# Reshaping a nanobody's interface with a thiamine-binding protein domain

The target was a thiamine-binding protein domain-containing protein from Actinomycetota, and the sequence used may represent only one domain of it.

Target sequence: MPSYRVRMVIGLVHAGVDPADVLPQAVAAGRARTAVESGQVDLVRGLPCVTVRFEAADDLEAARVGRAVVERVDELAVVETSRITRRTGNRWSPMRA

Starting nanobody (VHH), 125 residues: QVQLVESGGGSVQAGGSLRLSCVASGDVLSIKILGWFRQAPGKEREGVAALLKSWKVTYYADSVKGRFTVSLDNAKNTVYLQMNSLKPEDTALYYCAASTPYISDVFSASEYGYWGQGTQVTVSA

The two are predicted to dock like this:
């Protein structure tokens, strides 16, 4: 099955939300729909960047999974930007033109 | 302002273990990132481990993965570095560091604003 990832640059975590819950909840939202391969947090230009890597049958299904993950995270924190890419060999490429 | 004081260094034979401690004081609630760095004589300071404090996410340099573990005791404002299976190449002066803003690279020493004085770790063959 093709591998995809949704990456979300996080601004402010919403009032009353524990930042430690954001990654587990992002992973859980993905797992409700498909196999999640991994979740991680990196720092990108001074902001946390949450990545969920998952399997989907095609780009259309991957877009649905990615939207569900982004919607869940947006309930917890400001999602400044989000992007879904598909694994092609050792690279991550845009899903469509 | 933030103050950091390391302790727990010492001498140990290869294969041994040590636990370093770093007590944070001052404006500890403003800390976003806690890092452990080390510097051997004649070498550049290198990042060893880091913790995104409130996110509870940890990072490790490849050279220490599986052997070192970082943890935090919030009640004591103390971050630990548990070092197992120590090797002579781990010999260095170990520093605790803190950053109040998020930074681009948790292993970039130049981006951390607060530093302890260091504690010596010596691993003999």
């Amino acid at each position: 099955m093709p591998s995809y990832r949704v990456r979300m640059v996080i601004g402010l975590v919403h009032a009353g939300v524990d930042p430690a819950d954001v990654l587990p909840q992002a992973v859980a939202a993905g797992r409700a729909r498909t196999a999640v391969e991994s979740g991680q947090v990196d720092l990108v230009r001074g902001l946390p960047c949450v990545t969920v890597r998952f399997e989907a049958a095609d780009d259309l299904e991957a877009a649905r999974v990615g939207r569900a993950v982004v919607e869940r995270v947006d309930e917890l924190a400001v999602v400044e930007t989000s992007r879904i890419t598909r694994r092609t060999g050792n690279r991550w490429s845009p899903m469509r033109a | 302002q933030v103050q950091l004081v390391e302790s727990g260094g010492g001498s140990v034979q290869a294969g041994g273990s040590l636990r370093l401690s770093c007590v944070a004081s001052g404006d500890v609630l403003s800390i976003k990132i806690l890092g452990w760095f080390r510097q051997a004589p004649g070498k550049e300071r290198e990042g060893v481990a880091a913790l995104l404090k409130s996110w509870k996410v940890t990072y490790y340099a490849d050279s220490v993965k599986g052997r070192f573990t970082v943890s935090l005791d919030n009640a004591k404002n103390t971050v630990y570095l548990q070092m197992n299976s120590l090797k002579p190449e781990d010999t260095a002066l170990y520093y605790c560091a803190a950053s109040t803003p998020y930074i681009s690279d948790v292993f970039s020493a130049s981006e951390y604003g607060y530093w302890g004085q260091g504690t010596q770790v010596t691993v003999s063959a």

The site combined a helix bearing target Pro19, Ala20 and Val22, strands bearing Ile10, Val41 to Val44, Pro48 and Val50, and a short loop at Arg45 and Gly46. Residues are numbered sequentially along each chain, not by an antibody scheme.

The starting nanobody reached this surface mainly through CDR2. Its Leu52 met target Leu43, Ser54 and Lys56 lay along the helix, Trp55 sat between helix and strands, and Val57 and Tyr59 met target Val41. From CDR3, Tyr102 lay against target Leu43, Gly46 and Pro48.

All structures and outcomes described here were computed, and none was measured in an assay. Each step made substitutions in the parent, meaning the best design up to that point, and was judged against it.

## Step 1: S104D

S104D, in CDR3, raised predicted affinity. The binder's Ser104 had only grazed target Leu43 and Gly46, whereas Asp104 hydrogen-bonded to the backbone of target Arg45 and Gly46. Loops often leave backbone NH groups exposed, and a carboxylate is a good acceptor for them, which probably explains the gain. This variant became the parent.

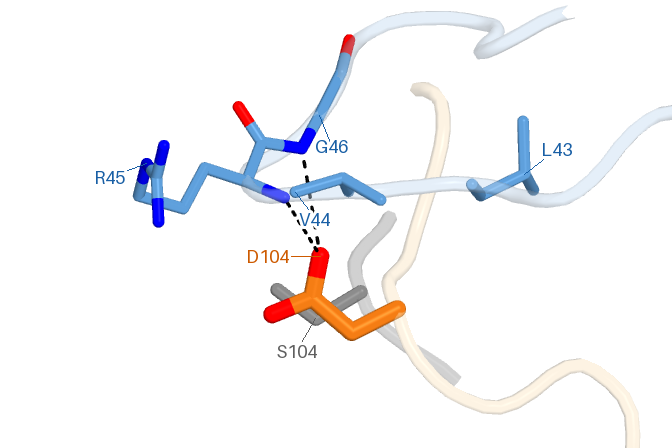
S104D beside target Leu43, Val44, Arg45 and Gly46, with the old side chain in gray, the new one in orange and the target's residues in blue. Here and below, any dashes link polar atoms that lie close in one sampled model; some don't hold up in repeat predictions, and the text doesn't count them.

## Step 2: Y102E

With Y102E, predicted affinity fell sharply. The binder's Tyr102 had rested against target Leu43, Gly46 and Pro48, but the glutamate variant could not be placed on the target with confidence. A flexible, charged side chain is presumably a poor substitute for a broad ring on this nonpolar patch. Tyr102 was kept.

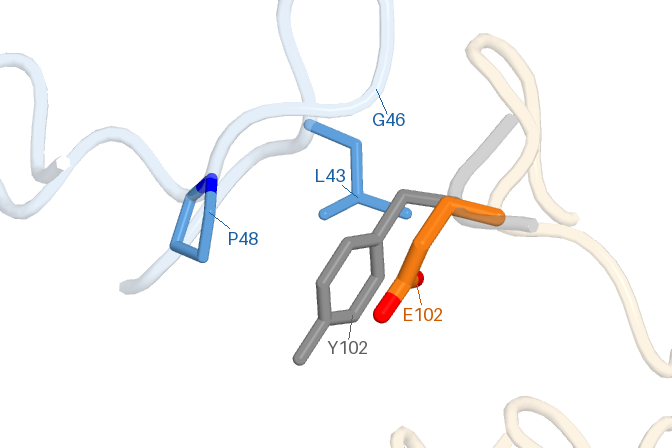
Y102E with target Leu43, Gly46 and Pro48.

## Step 3: Y102H

Y102H, at the same CDR3 position, scored far below the parent. His102 touched target Gly46 and hydrogen-bonded to its backbone, but lost tyrosine's contacts with Leu43 and Pro48. The smaller, more polar ring apparently gave up more in nonpolar contact than it recovered from the hydrogen bond. The parent stayed as it was.

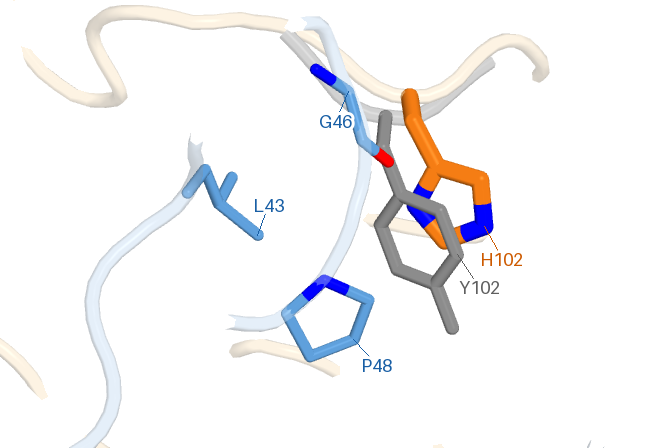
Y102H with target Leu43, Gly46 and Pro48.

## Step 4: I33W

In CDR1, I33W was expected to reduce affinity greatly. The binder's Ile33 had made only marginal contact with target Leu43, and with tryptophan there, no reliable binding arrangement emerged. The rigid indole may have been too large for the space, or may have disturbed the neighboring binder loops. The substitution was dropped.

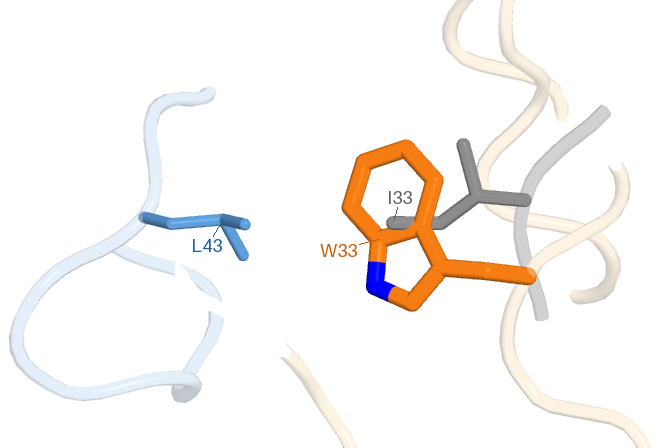
I33W near target Leu43.

## Step 5: S54Y

S54Y left predicted affinity essentially unchanged. Like serine, the binder's Tyr54 lay against target Pro19 and formed a backbone-to-backbone hydrogen bond with Ala20. Such a bond does not require a particular side chain, and the added ring found no new partner, which may be why this CDR2 position tolerated the change. The parent retained Ser54.

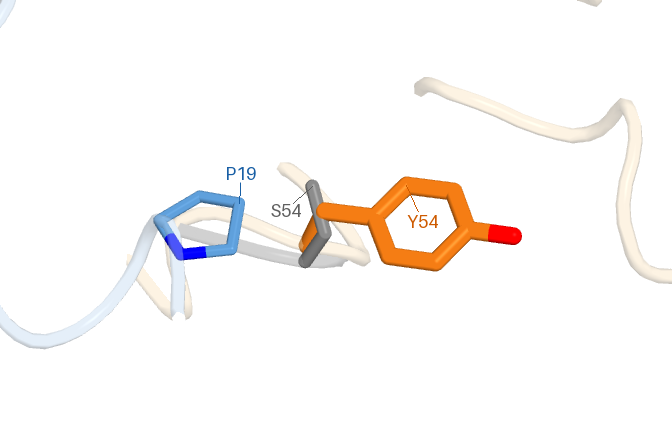
S54Y beside target Pro19.

## Step 6: W55F/K56M

The CDR2 pair W55F/K56M scored far below the parent. The binder's Trp55 had nestled among target Ile10, Pro19, Val22, Val41, Pro48 and Val50, while Lys56 had leaned on Ala20. The variant's position on the target was too uncertain to assign new contacts. Phenylalanine may have underfilled the space occupied by tryptophan, but the lysine's charge was removed at the same time, so neither substitution could be blamed alone. Both were discarded.

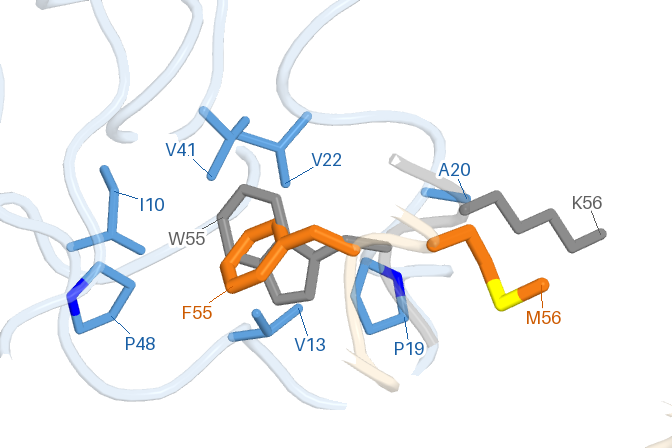
W55F/K56M with target Ile10, Val13, Pro19, Ala20, Val22, Val41 and Pro48.

## Step 7: I33K/D104W

Predicted affinity dropped steeply with I33K/D104W, which changed CDR1 and CDR3 together. In the parent, Ile33 had brushed target Leu43 and Asp104 had bonded to the backbone of Arg45 and Gly46. The variant gave no dependable model of the complex. It placed a charge near a hydrophobic side chain and also removed the carboxylate facing the target loop, and either change could have been responsible. Neither was carried forward.

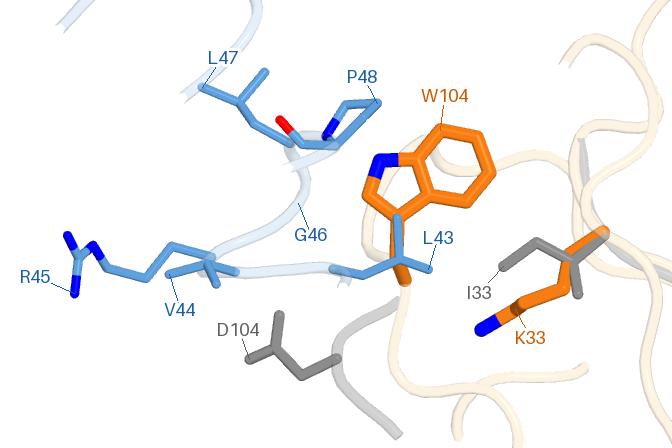
I33K/D104W, overlaid on the parent's pose, with target Leu43, Val44, Arg45, Gly46, Leu47 and Pro48.

## Step 8: W55L

W55L, made alone, caused a large fall in predicted affinity. The contacts of the binder's Trp55 with the target's helix and strands gave way to an uncertain binding arrangement. Leucine is hydrophobic but much smaller than tryptophan and lacks its flat face. This result, consistent with the earlier pair containing phenylalanine, suggested that the pocket needed size and shape as well as nonpolar character. Trp55 stayed.

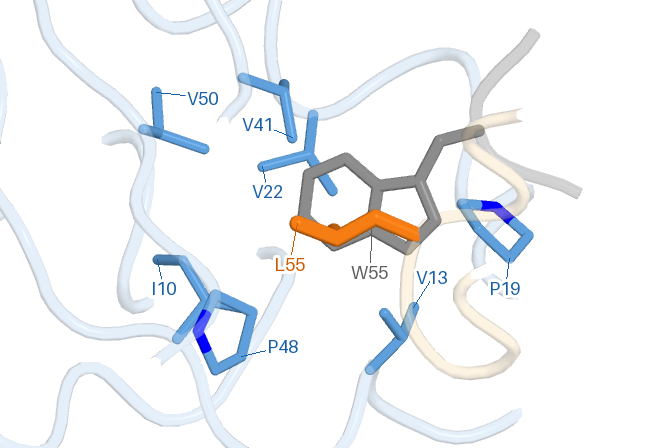
W55L among target Ile10, Val13, Pro19, Val22, Val41, Pro48 and Val50.

## Step 9: K56I

K56I was expected to reduce affinity. The binder's Ile56 rested against target Ala20 just as Lys56 had, so the contacts did not explain the loss. Lysine's charge or flexibility may have suited this part of CDR2 better than a branched, nonpolar side chain. The parent kept its lysine.

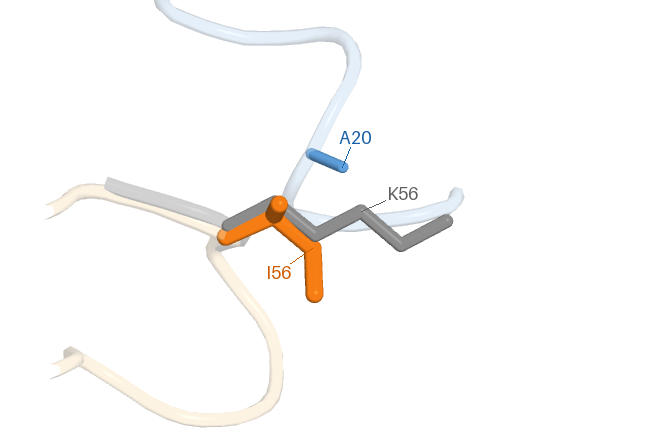
K56I beside target Ala20.

## Step 10: L52I

L52I scored far below the parent. The binder's Leu52 had pressed against target Leu43, whereas the isoleucine variant could not be docked convincingly. The two side chains are isomers, but isoleucine branches closer to the backbone. That difference may have spoiled a close fit or shifted the CDR2 loop that presents Trp55. Leu52 was retained.

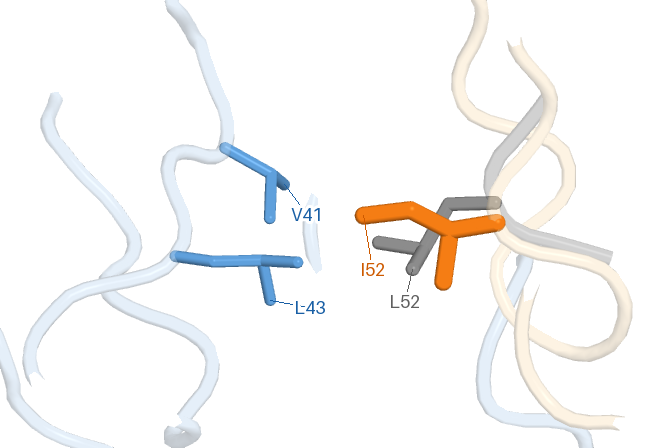
L52I with target Val41 and Leu43.

## Step 11: I103F

With I103F, in CDR3, predicted affinity held about level. The binder's Phe103, like Ile103, only skimmed target Leu43. Its neighbor Asp104 gained contacts with target Leu43 and Val44, but these brought no clear benefit. Position 103 seemed too peripheral for a larger side chain to help, and the parent was unchanged.

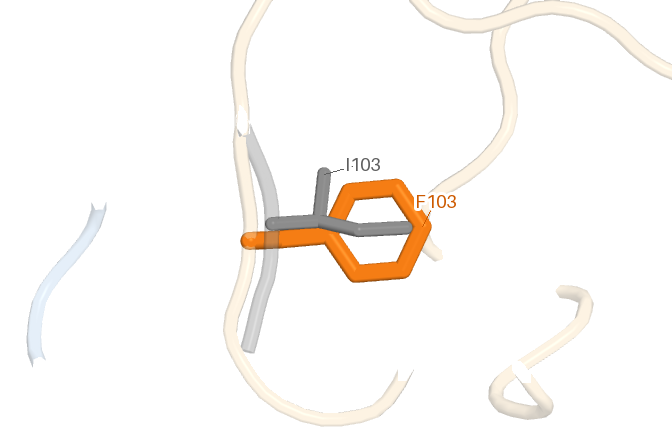
I103F, with no target residue near enough to be drawn.

## Step 12: A109P

A109P scored about the same as the parent. Neither alanine nor proline at this CDR3 position made persistent contact with the target. Proline restricts the backbone and can help or hinder a loop from a distance, but no such effect was evident. Ala109 stayed.

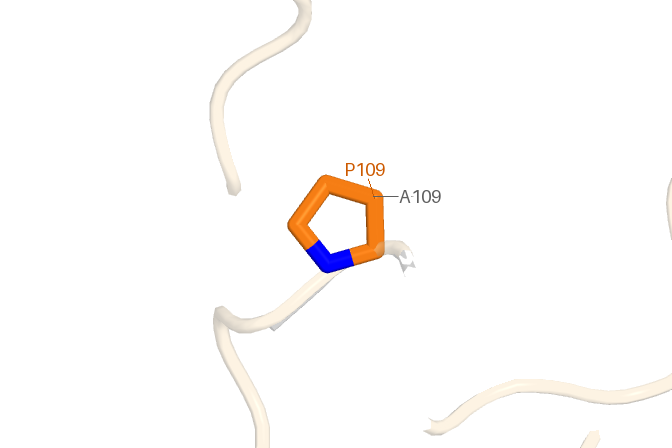
A109P, with no target residue within drawing distance.

## Step 13: I33L/V57I

I33L/V57I, in CDR1 and CDR2, was expected to enhance affinity. The binder's Leu33 settled against target Leu43, which isoleucine had hardly reached. Ile57 kept valine's contact with target Val41 while adding a carbon, and Asp104 gained contact with target Val44.

Both substitutions plausibly improved the nonpolar fit with little added bulk, in contrast to tryptophan at position 33. Since neither was tried alone, the credit belonged to the pair. This variant became the parent.

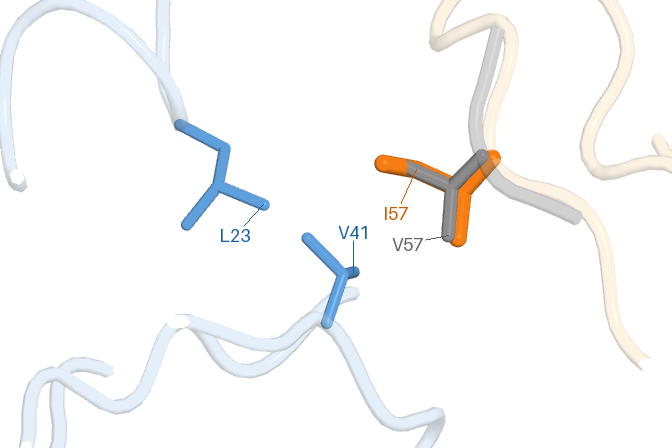
V57I with target Leu23 and Val41.

## Step 14: Y59K

Predicted affinity rose with Y59K, in CDR2. The binder's Tyr59 had hydrogen-bonded to the backbone of target Val41. Lys59 preserved that interaction and added a salt bridge to target Asp42. Its long side chain ends in a positively charged hydrogen-bond donor, so it could serve both a backbone carbonyl and a nearby carboxylate, the likely source of the improvement. Lys59 was carried forward in the new parent.

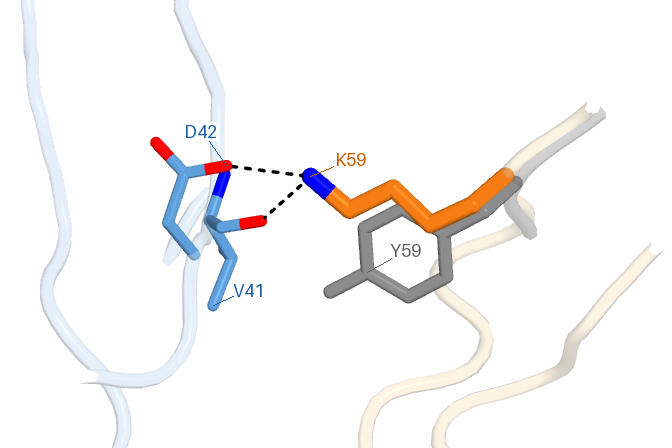
Y59K with target Val41 and Asp42.

## Step 15: D104R

D104R sent predicted affinity far below the parent's. The binder's Asp104 had by now been lying against target Val44 and Arg45 while bonding to the backbone of Arg45 and Gly46. Arg104 lost all of this and only grazed Leu43 and Gly46. Elsewhere, the binder's Leu52 lost contact with target Leu43, and new contacts from Lys59 to target Asp42 and from Val106 to target Leu43 did not compensate.

Arginine cannot accept hydrogen bonds as aspartate does, and it brought a positive charge toward target Arg45. Together with the serine and tryptophan variants, this pointed to a preference for a compact, negatively charged acceptor. Asp104 was kept.

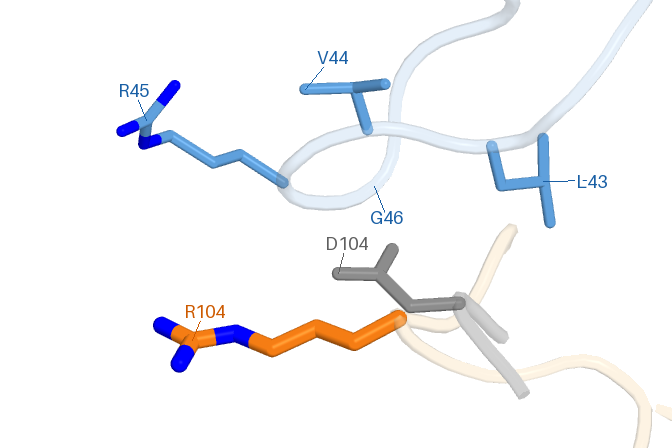
D104R with target Leu43, Val44, Arg45 and Gly46.

## Step 16: Y102F

Y102F made no appreciable difference to predicted affinity. The binder's Phe102 covered target Leu43, Gly46 and Pro48 as tyrosine had. Alongside the glutamate and histidine results, this suggested that the nonpolar six-membered ring mattered and the hydroxyl was dispensable. The parent kept Tyr102.

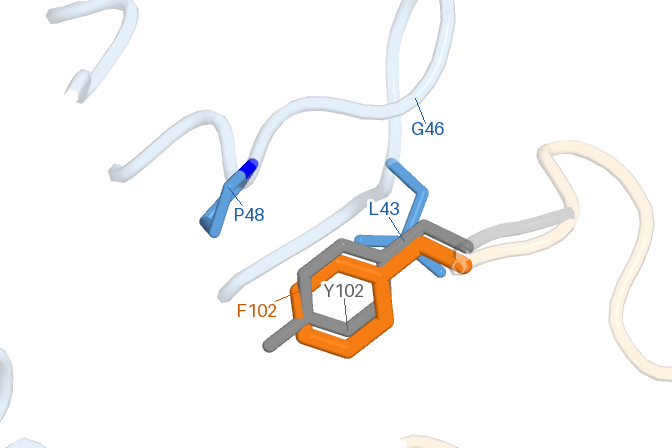
Y102F with target Leu43, Gly46 and Pro48.

## The resulting design

The best design overall came from step 14 and carried I33L/V57I/Y59K/S104D. It scored far above the starting nanobody, and its interface was modelled with confidence.

Final sequence: QVQLVESGGGSVQAGGSLRLSCVASGDVLSIKLLGWFRQAPGKEREGVAALLKSWKITKYADSVKGRFTVSLDNAKNTVYLQMNSLKPEDTALYYCAASTPYIDDVFSASEYGYWGQGTQVTVSA

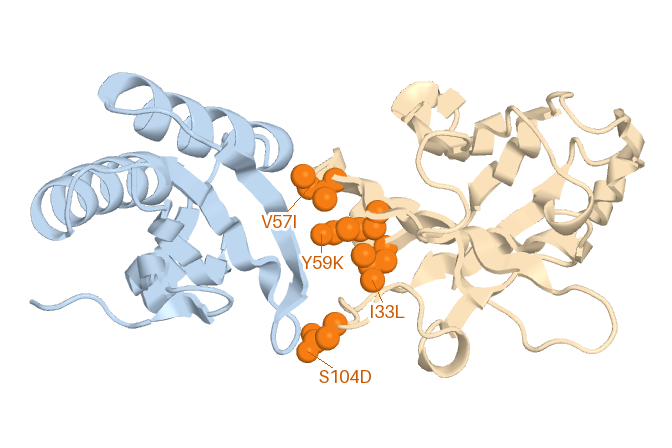
The whole final complex, with the target in pale blue, the binder in pale orange and the side chains that differ from the start as orange spheres.

## What this target wants from a binder

The predictions favored a closely fitted hydrophobic center. The binder's Trp55 filled the space between the target's helix and strands, while tyrosine or phenylalanine at 102 covered target Leu43, Gly46 and Pro48. Binder Leu52 also met target Leu43, and Leu33 and Ile57, favored as a pair, fitted against Leu43 and Val41 respectively.

Around that center, the predictions favored polar side chains with specific partners: binder Asp104 for the backbone of target Arg45 and Gly46, and Lys59 for the Val41 backbone and Asp42. Lysine was also preferred to isoleucine at binder position 56, for less clear reasons. Positions 54, 103 and 109 each tolerated the one substitution tried, without benefit.

The models argued against a smaller side chain at 55, glutamate or histidine at 102, tryptophan at 33, a positive charge at 104, and even the seemingly conservative change to isoleucine at 52. They favored preserving the aromatic anchors, adjusting nearby aliphatic side chains modestly, and placing charges where the target offered a complementary group.